How does a binder cover a patch of oily side chains while also satisfying the charges and exposed backbone around it? That is the problem posed by this site on a helix-turn-helix (HTH) domain from Coprococcus, where helices carrying aromatic, aliphatic and charged residues lie beside loops rich in polar groups.

Here is the target: MGANSKKREMRRYELKKHLIWVNSTSYRELKEKFDVCDKVIVGDLEYIEDVEGITLERKPGVGGYVRVAQSWRNRKCPMRPAEEMAMLTAYKKEEDPELKNIFLGILIEYCSPSSYENDI

Our binder is a nanobody, which starts as: QLQLVESGGGLVQAGGSMRLSCAASRNIDDYFMGWHRQAPGKQRELVAKIIGTYTAYADSVKGRFTISRDNTKNTVYLQMNSLKVEDTAVYYCAAAEGGGAFDYWGQGTQVTVSS

Predicted complex (target, then binder):
């Protein structure tokens, strides 16, 4: 139970970072990336919406997509410039791969450059 | 001061492949790196970006282009396959420290895809 719960939690964390980082994706791409079935991806997306509070847009079918809504991307980041620099510095100095990956997740969520010109 | 120099552009037939390189003047391990392009009469657009192991692509190039980096050489690459005439543009390498903007830019390299 603990090992499966840890795997699910890590997958959901990686999925969150991925969804924020990309402009758009698809169920097929997510299934391939995470090597899981549709039911698992749907459950993970529901968790990200309901627990993480990230608004998703989904279009079913062939040529469909999954993406973070522009309204969520447009919220003001609470991190001040000095805090961004401190986090970047901590990330650069960190040697533990697991902790460094967590810092990277923080940078992706709060400090990443605009992914696309339309996302300004 | 980070400086970026693109190379590898040129003329290629549609359906062909090309690899662009972006040499950085210092270590880029922890920069957000990206490739942008600007076609004549069009706005500059992000093509691909990378930080750590995370990559992302514009929809128009997904499955055809691959961004990668070699941190030992301070170099970022853009592998472009199945090239189309629509891919013709000046390609720019860019870097960001954080804060939502790419602040460091190369001079660009021309890619021309002929039919």
């Amino acid at each position: 139970m603990g090992a499966n719960s840890k795997k699910r939690e890590m997958r959901r964390y990686e999925l969150k970072k991925h969804l924020i980082w990309v402009n758009s994706t698809s169920y097929r791409e997510l299934k391939e990336k995470f090597d899981v079935c549709d039911k698992v991806i749907v459950g993970d997306l529901e968790y990200i919406e309901d627990v993480e509070g990230i608004t998703l847009e989904r279009k079913p079918g062939v040529g469909g997509y999954v993406r973070v809504a522009q309204s969520w991307r447009n919220r003001k980041c609470p991190m001040r410039p000095a805090e961004e620099m401190a986090m970047l510095t901590a990330y650069k100095k960190e040697e533990d791969p697991e902790l460094k990956n967590i810092f990277l997740g923080i940078l992706i969520e709060y400090c990443s450059p605009s992914s696309y010109e339309n996302d300004i | 001061q980070l400086q970026l120099v693109e190379s590898g552009g040129g003329l290629v037939q549609a359906g062909g492949s090309m690899r662009l390189s972006c040499a950085a003047s210092r270590n880029i391990d922890d920069y957000f790196m990206g490739w942008h392009r600007q076609a004549p009469g069009k706005q500059r657009e992000l093509v691909a970006k990378i930080i750590g192991t995370y990559t992302a692509y514009a929809d128009s190039v997904k499955g055809r282009f691959t961004i990668s980096r070699d941190n030992t050489k301070n170099t970022v690459y853009l592998q472009m396959n199945s090239l189309k005439v629509e891919d013709t543009a000046v390609y720019y390498c860019a870097a960001a420290e954080g804060g939502g903007a790419f602040d460091y830019w190369g001079q660009g390299t021309q890619v021309t895809v002929s039919s």

All the structures and effects we discuss are computed predictions, not measurements. Each step changes the binder and is compared with the baseline, the best design so far.

## Step 1: Ala56

We begin in the binder's CDR2 loop with phenylalanine in place of Ala56, and predicted binding is reduced. Alanine rests against the target's Trp21 and Val22, whereas the variant has no reliable placement. A large, purely nonpolar group may suit this spot poorly, and alanine stays.

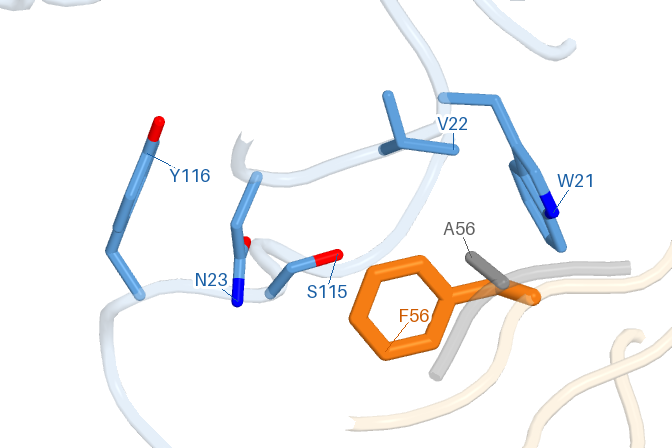
Phenylalanine (orange) in place of Ala56 (gray), with target residues including Trp21, Val22 and Tyr116 in blue. The close-ups each come from a single predicted structure, whose polar contacts are dashed; the discussion ignores those that don't recur across predictions.

## Step 2: Asp30

Glutamate in place of Asp30, in CDR1, leaves predicted binding essentially unchanged. Aspartate lies against the target's Tyr91 and Lys92 and forms a salt bridge with its Lys100, while glutamate only grazes Leu88 and Lys92. That bridge therefore seems dispensable, though small shifts elsewhere may compensate. We keep aspartate.

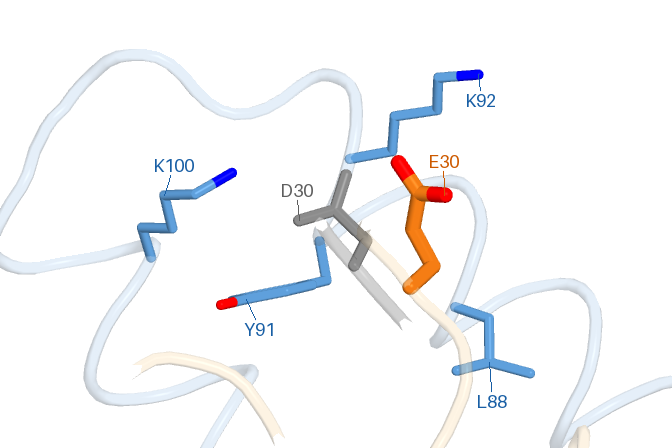
Glutamate in place of Asp30, with the target's Leu88, Tyr91, Lys92 and Lys100.

## Step 3: Ala56

With leucine in place of Ala56, predicted binding is reduced. Alanine's fit against the target's Trp21 and Val22 gives way to an uncertain complex, so the difficulty extends beyond aromatic rings. The baseline stands.

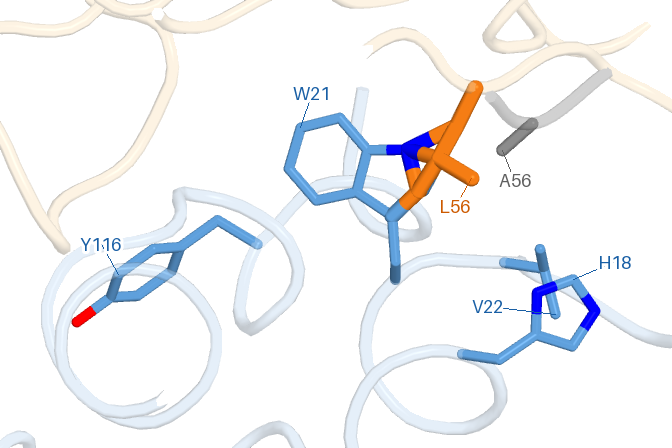
Leucine in place of Ala56, beside the target's His18, Trp21, Val22 and Tyr116.

## Step 4: Asp30

Tyrosine in place of Asp30 reduces predicted binding. A small acid near the target's Lys92 and Lys100 becomes a large neutral ring, with no dependable structure to inspect. Either charge or bulk could be responsible, and we set it aside.

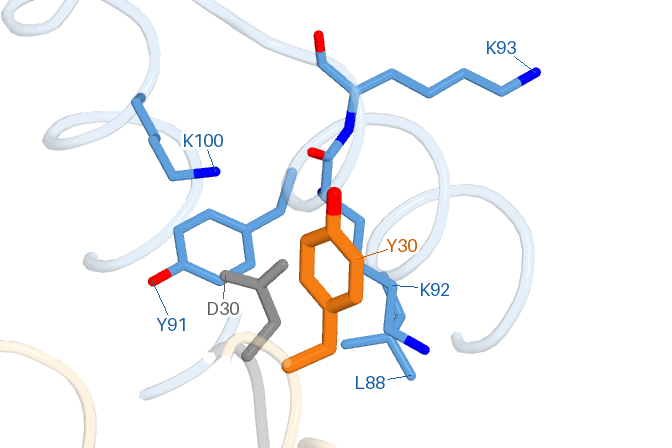
Tyrosine in place of Asp30, overlaid on the earlier pose near the target's Tyr91, Lys92 and Lys100.

## Step 5: Gly100

In CDR3, methionine in place of Gly100 leaves predicted binding about level. Glycine's backbone hydrogen bond to the target's Ser114 is exchanged for glancing contacts with Glu84, Met85, Cys111 and Pro113. The added side chain apparently buries too little to gain anything, so glycine remains.

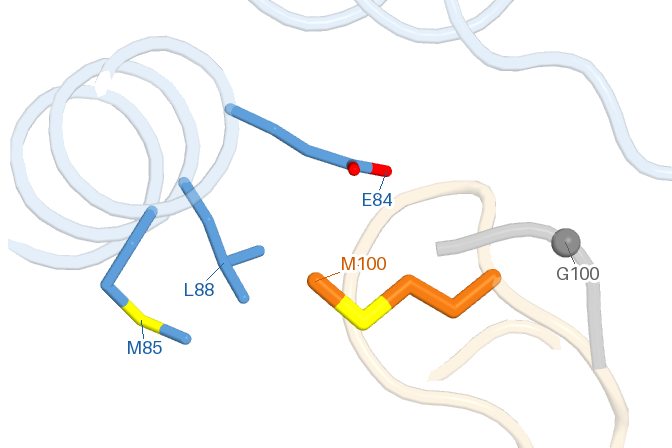
Methionine in place of Gly100, with the old binder overlaid on the new pose near the target's Glu84, Met85 and Leu88.

## Step 6: Lys49

Next comes tyrosine in place of Lys49, in CDR2, and predicted binding is reduced. Lysine both lies along the target's Trp21 and donates a hydrogen bond to its backbone. The variant cannot be placed with confidence; perhaps a rigid ring cannot do both jobs. Lysine is retained.

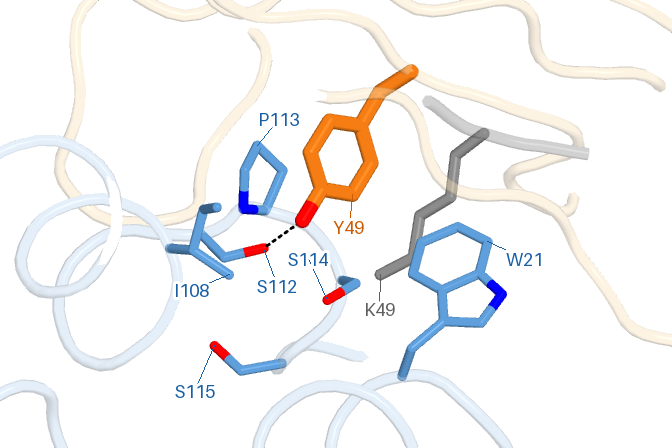
Tyrosine in place of Lys49, with the target's Trp21, Ile108 and Pro113.

## Step 7: Ala56

Methionine in place of Ala56 also reduces predicted binding. It is more flexible than phenylalanine or leucine, yet no convincing arrangement replaces alanine's contact with the target's Trp21 and Val22. Nonpolar bulk again seems unhelpful, and the starting design is still our baseline.

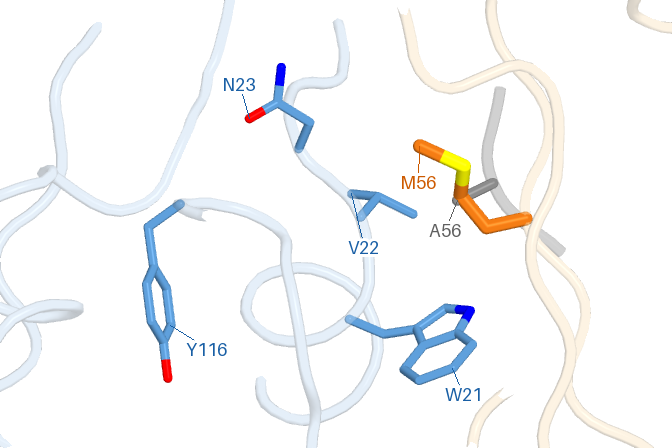
Methionine in place of Ala56, near the target's Trp21, Val22, Asn23 and Tyr116.

## Step 8: Ile51

With phenylalanine in place of Ile51, in CDR2, predicted binding is improved. Isoleucine touches the target's Trp21, Leu104 and Ile108. The ring keeps the first two and trades Ile108 for Leu88, Tyr91 and Leu107, suggesting that a broad aromatic face covers these hydrophobic helices better.

The gain comes even though the binder's Asp30 loses its salt bridge and its Tyr54 loses a backbone hydrogen bond. Phe51 joins the baseline.

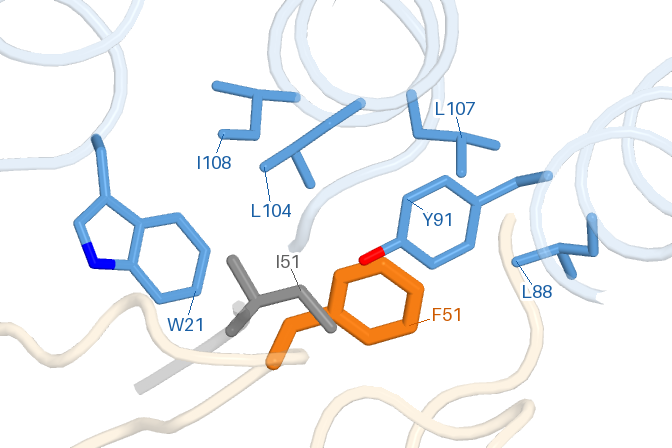
Phenylalanine in place of Ile51, among the target's Trp21, Leu88, Tyr91, Leu104, Leu107 and Ile108.

## Step 9: Asp30

Asparagine in place of Asp30 reduces predicted binding. Aspartate now only brushes the target's Leu88 and Lys92, and the variant's position is uncertain, so contacts do not explain this. Since glutamate is tolerated and both neutral replacements fare worse, we might infer that negative charge matters. Aspartate stays.

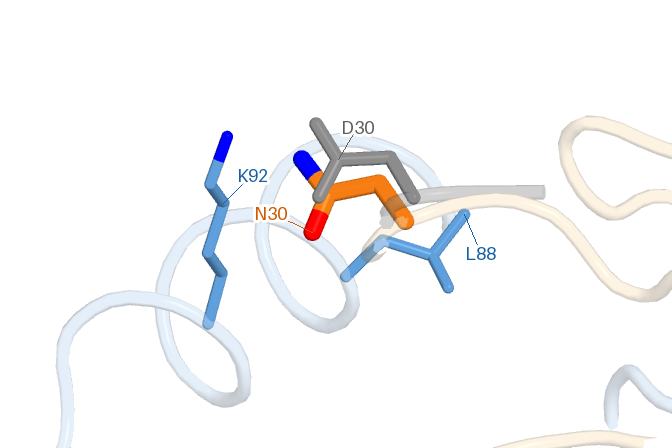
Asparagine in place of Asp30, beside the target's Leu88 and Lys92.

## Step 10: Ala96

Aspartate in place of Ala96, in CDR3, makes no appreciable difference to predicted binding. Both side chains lean on the target's Pro113, and the added charge finds no partner. We continue with alanine.

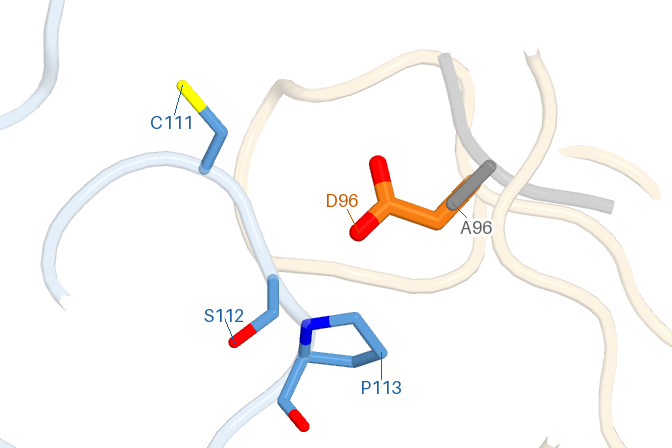
Aspartate in place of Ala96, with the target's Cys111, Ser112 and Pro113.

## Step 11: Gly98

With arginine in place of Gly98, also in CDR3, predicted binding is greatly reduced. Glycine only skims the target's Glu84 and Cys111, and the variant has no trustworthy placement. The loop may need glycine's small size or its unusual backbone freedom, so we keep it.

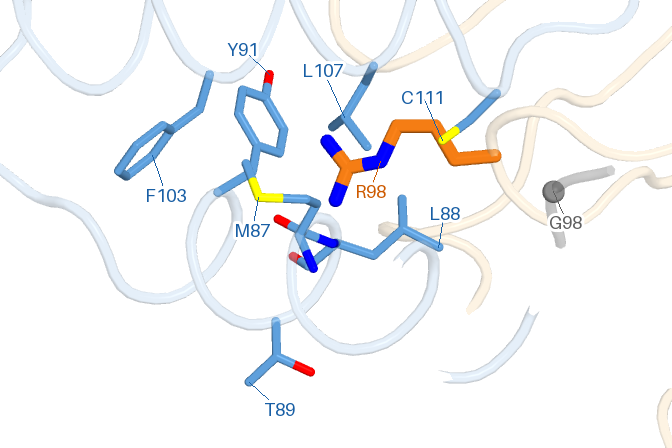
Arginine in place of Gly98, overlaid on the earlier pose near the target's Leu88, Tyr91, Leu107 and Cys111.

## Step 12: Ala56 and Phe102

Here we take asparagine in place of Ala56 together with tryptophan in place of Phe102, and predicted binding is reduced. In the baseline, alanine meets the target's Trp21, Val22 and Tyr116, while the CDR3 phenylalanine rests on its Pro113. The new complex is uncertain, and we cannot divide the blame. Neither substitution is kept.

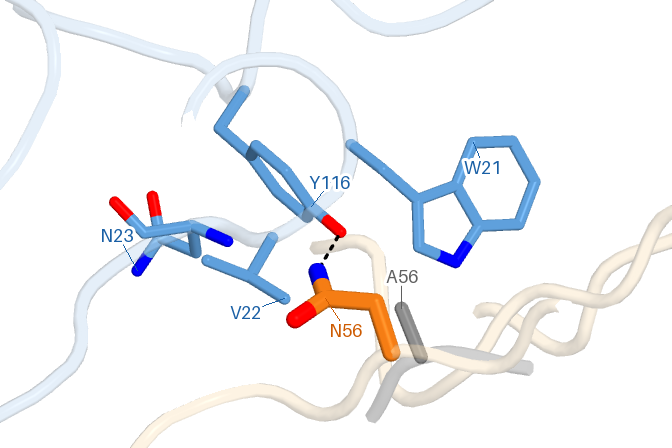
Asparagine in place of Ala56, near the target's Trp21, Val22, Asn23 and Tyr116.

## Step 13: Phe32

Valine in place of Phe32, in CDR1, improves predicted binding. Phenylalanine spans the target's Trp21, Leu107, Cys111, Ser112 and Pro113, whereas valine touches only Trp21, so local contacts alone cannot account for the gain.

But the whole binder shifts. Its Asn27 and Asp29 reach the target's Lys92, although its Arg26 comes near that same positive charge and some CDR2 and CDR3 contacts are lost. The smaller side chain may let the nanobody seat itself better overall. We carry Val32 forward with Phe51.

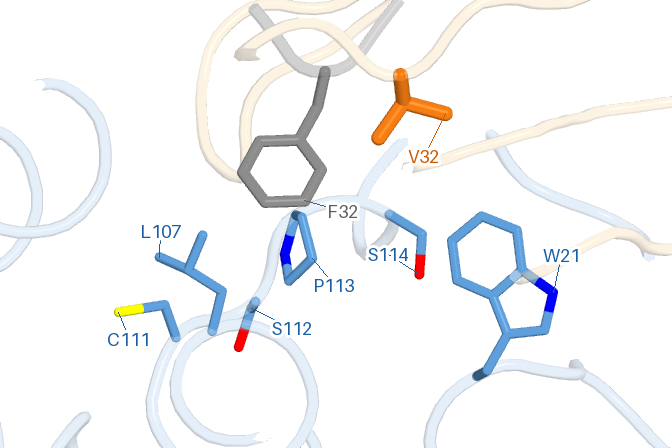
Valine in place of Phe32, with the target's Trp21, Leu107 and Cys111 through Ser114.

## Step 14: Gly52 and Ala56

Now CDR2 receives leucine in place of Gly52 and arginine in place of Ala56, and predicted binding is improved. Where glycine scarcely reaches the target's Tyr91 and Leu104, leucine nestles against both and against Leu107. Alanine, in the current baseline, contacts just the target's Ile120. Arginine lies along Trp21, Val22 and Ile120, hydrogen-bonds to the backbones of Ser24 and Ile120, and forms a salt bridge with Glu29.

Unlike the nonpolar replacements at position 56, arginine offers a charged tip as well as a hydrocarbon stem, which plausibly suits this mixed surface. The pose also moves again, pairing the binder's Asp29 and Lys49 with the target's Lys92 and Asp119, respectively. Neither substitution can claim the credit alone, and both enter the baseline.

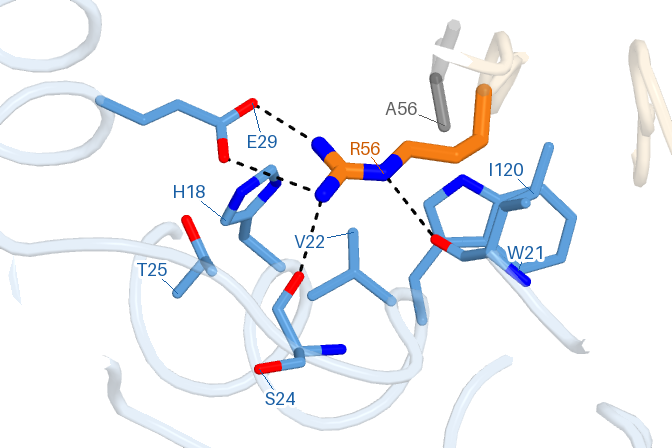
Arginine in place of Ala56, among the target's Trp21, Val22, Ser24, Glu29 and Ile120.

## Step 15: Arg56 and Gly99

Valine in place of Arg56, combined with valine in place of Gly99, sharply reduces predicted binding. Val56 still touches the target's Trp21 and Val22 but cannot supply arginine's hydrogen bonds or salt bridge. In CDR3, glycine's backbone hydrogen bonds to the target's Cys111, Ser112 and Ser114 give way to simple contact with Ser114. Either loss could matter, and we discard the pair.

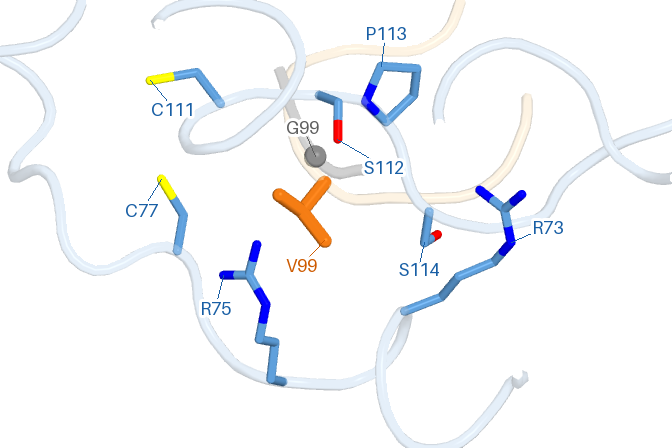
Valine in place of Gly99, near the target's Cys77 and Cys111 through Ser114.

## Step 16: Gly99

With leucine in place of Gly99 as the only substitution, predicted binding is greatly reduced. Leucine touches the target's Cys77 and Cys111, but the backbone hydrogen bonds disappear. This isolates position 99 and suggests that having no side chain lets the two backbones approach closely. Glycine stays.

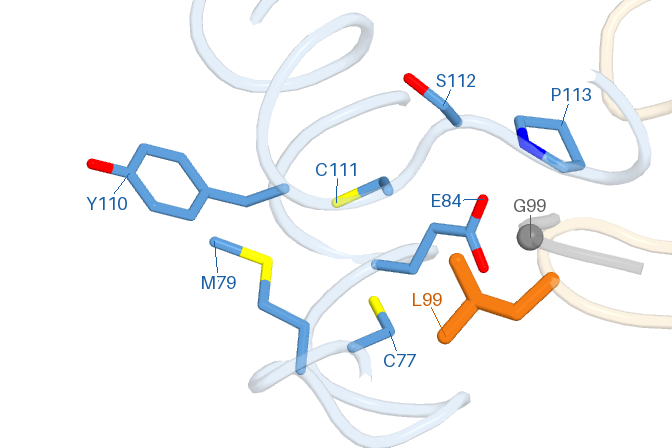
Leucine in place of Gly99, with the target's Cys77, Cys111, Ser112 and Pro113.

## Step 17: Phe51 and Gly99

Serine in place of Phe51 and asparagine in place of Gly99 together reduce predicted binding by a wide margin. The first removes a ring from the target's Trp21, Leu107, Ile108 and Cys111; the second adds a side chain where the backbones meet. No reliable complex emerges, and although both changes could hurt, we cannot separate them. The baseline holds.

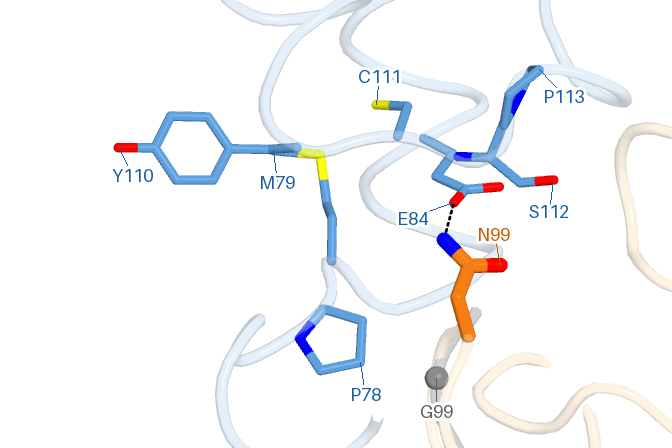
Asparagine in place of Gly99, near the target's Glu84 and Tyr110 through Pro113.

## Step 18: Thr53

For valine in place of Thr53, in CDR2, predicted binding is much the same. Threonine lightly touches the target's Tyr91 and Leu104. Swapping its hydroxyl for a methyl firms up the Leu104 contact, and the binder's Asp30 now meets the target's Leu88. These extra contacts bring no clear benefit, so threonine remains.

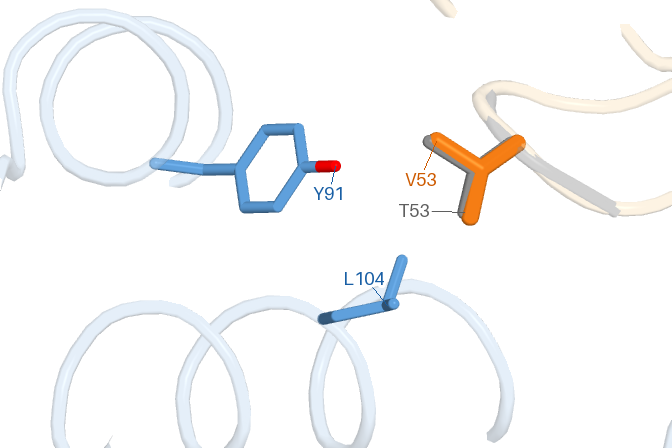
Valine in place of Thr53, beside the target's Tyr91 and Leu104.

## Step 19: Tyr57

Lysine in place of Tyr57, in CDR2, reduces predicted binding. Either residue only grazes the target's Ile120, so the local contacts explain little. The binder's Gly99 does lose its hydrogen bond to the target's Ser112 backbone, which hints at an indirect effect. We keep tyrosine.

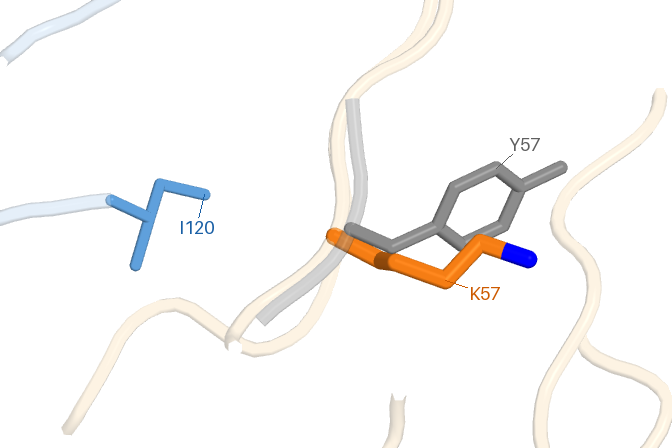
Lysine in place of Tyr57, next to the target's Ile120.

## What this target asks of a binder

The best design in the series is the baseline from step 14, carrying Val32, Phe51, Leu52 and Arg56. Its predicted binding is greatly improved over the start, and its interface is modelled with confidence.

Its sequence is: QLQLVESGGGLVQAGGSMRLSCAASRNIDDYVMGWHRQAPGKQRELVAKIFLTYTRYADSVKGRFTISRDNTKNTVYLQMNSLKVEDTAVYYCAAAEGGGAFDYWGQGTQVTVSS

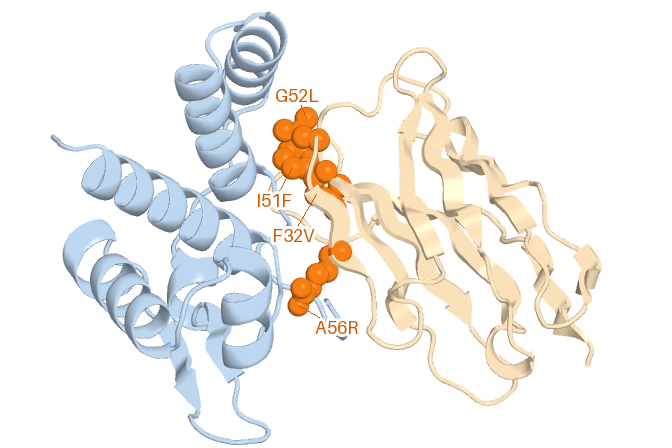
The whole final complex, with the target pale blue, the binder pale orange and side chains that differ from the start as orange spheres.

The predictions favor a hydrophobic center built from the binder's CDR2. An aromatic ring at 51, leucine at 52 and Tyr54 together cover the target's Trp21 and the helical surface around Leu104, Leu107 and Ile108. Beside them, binder position 32 does better with compact valine than with phenylalanine.

Around that center, they favor side chains that combine packing with polar bonds. The binder's Lys49 and Arg56 lie against the target's Trp21 while reaching backbone groups and the acids Asp119 and Glu29, though Arg56 is only ever introduced together with Leu52. In CDR1, Asp29 pairs with the target's Lys92, and an acid seems preferred at 30, at least before the shifts that bring it near the target's Glu84. In CDR3, glycine is favored at 99, where the backbone makes the hydrogen bonds, and over arginine at 98.

What the predictions discourage is bulk at those two glycines, large nonpolar groups at 56, neutral residues at 30, tyrosine at 49 and lysine at 57. Added hydrophobic surface is expected to help most at the center of this site, while its edges call for polar partners and room for the backbone.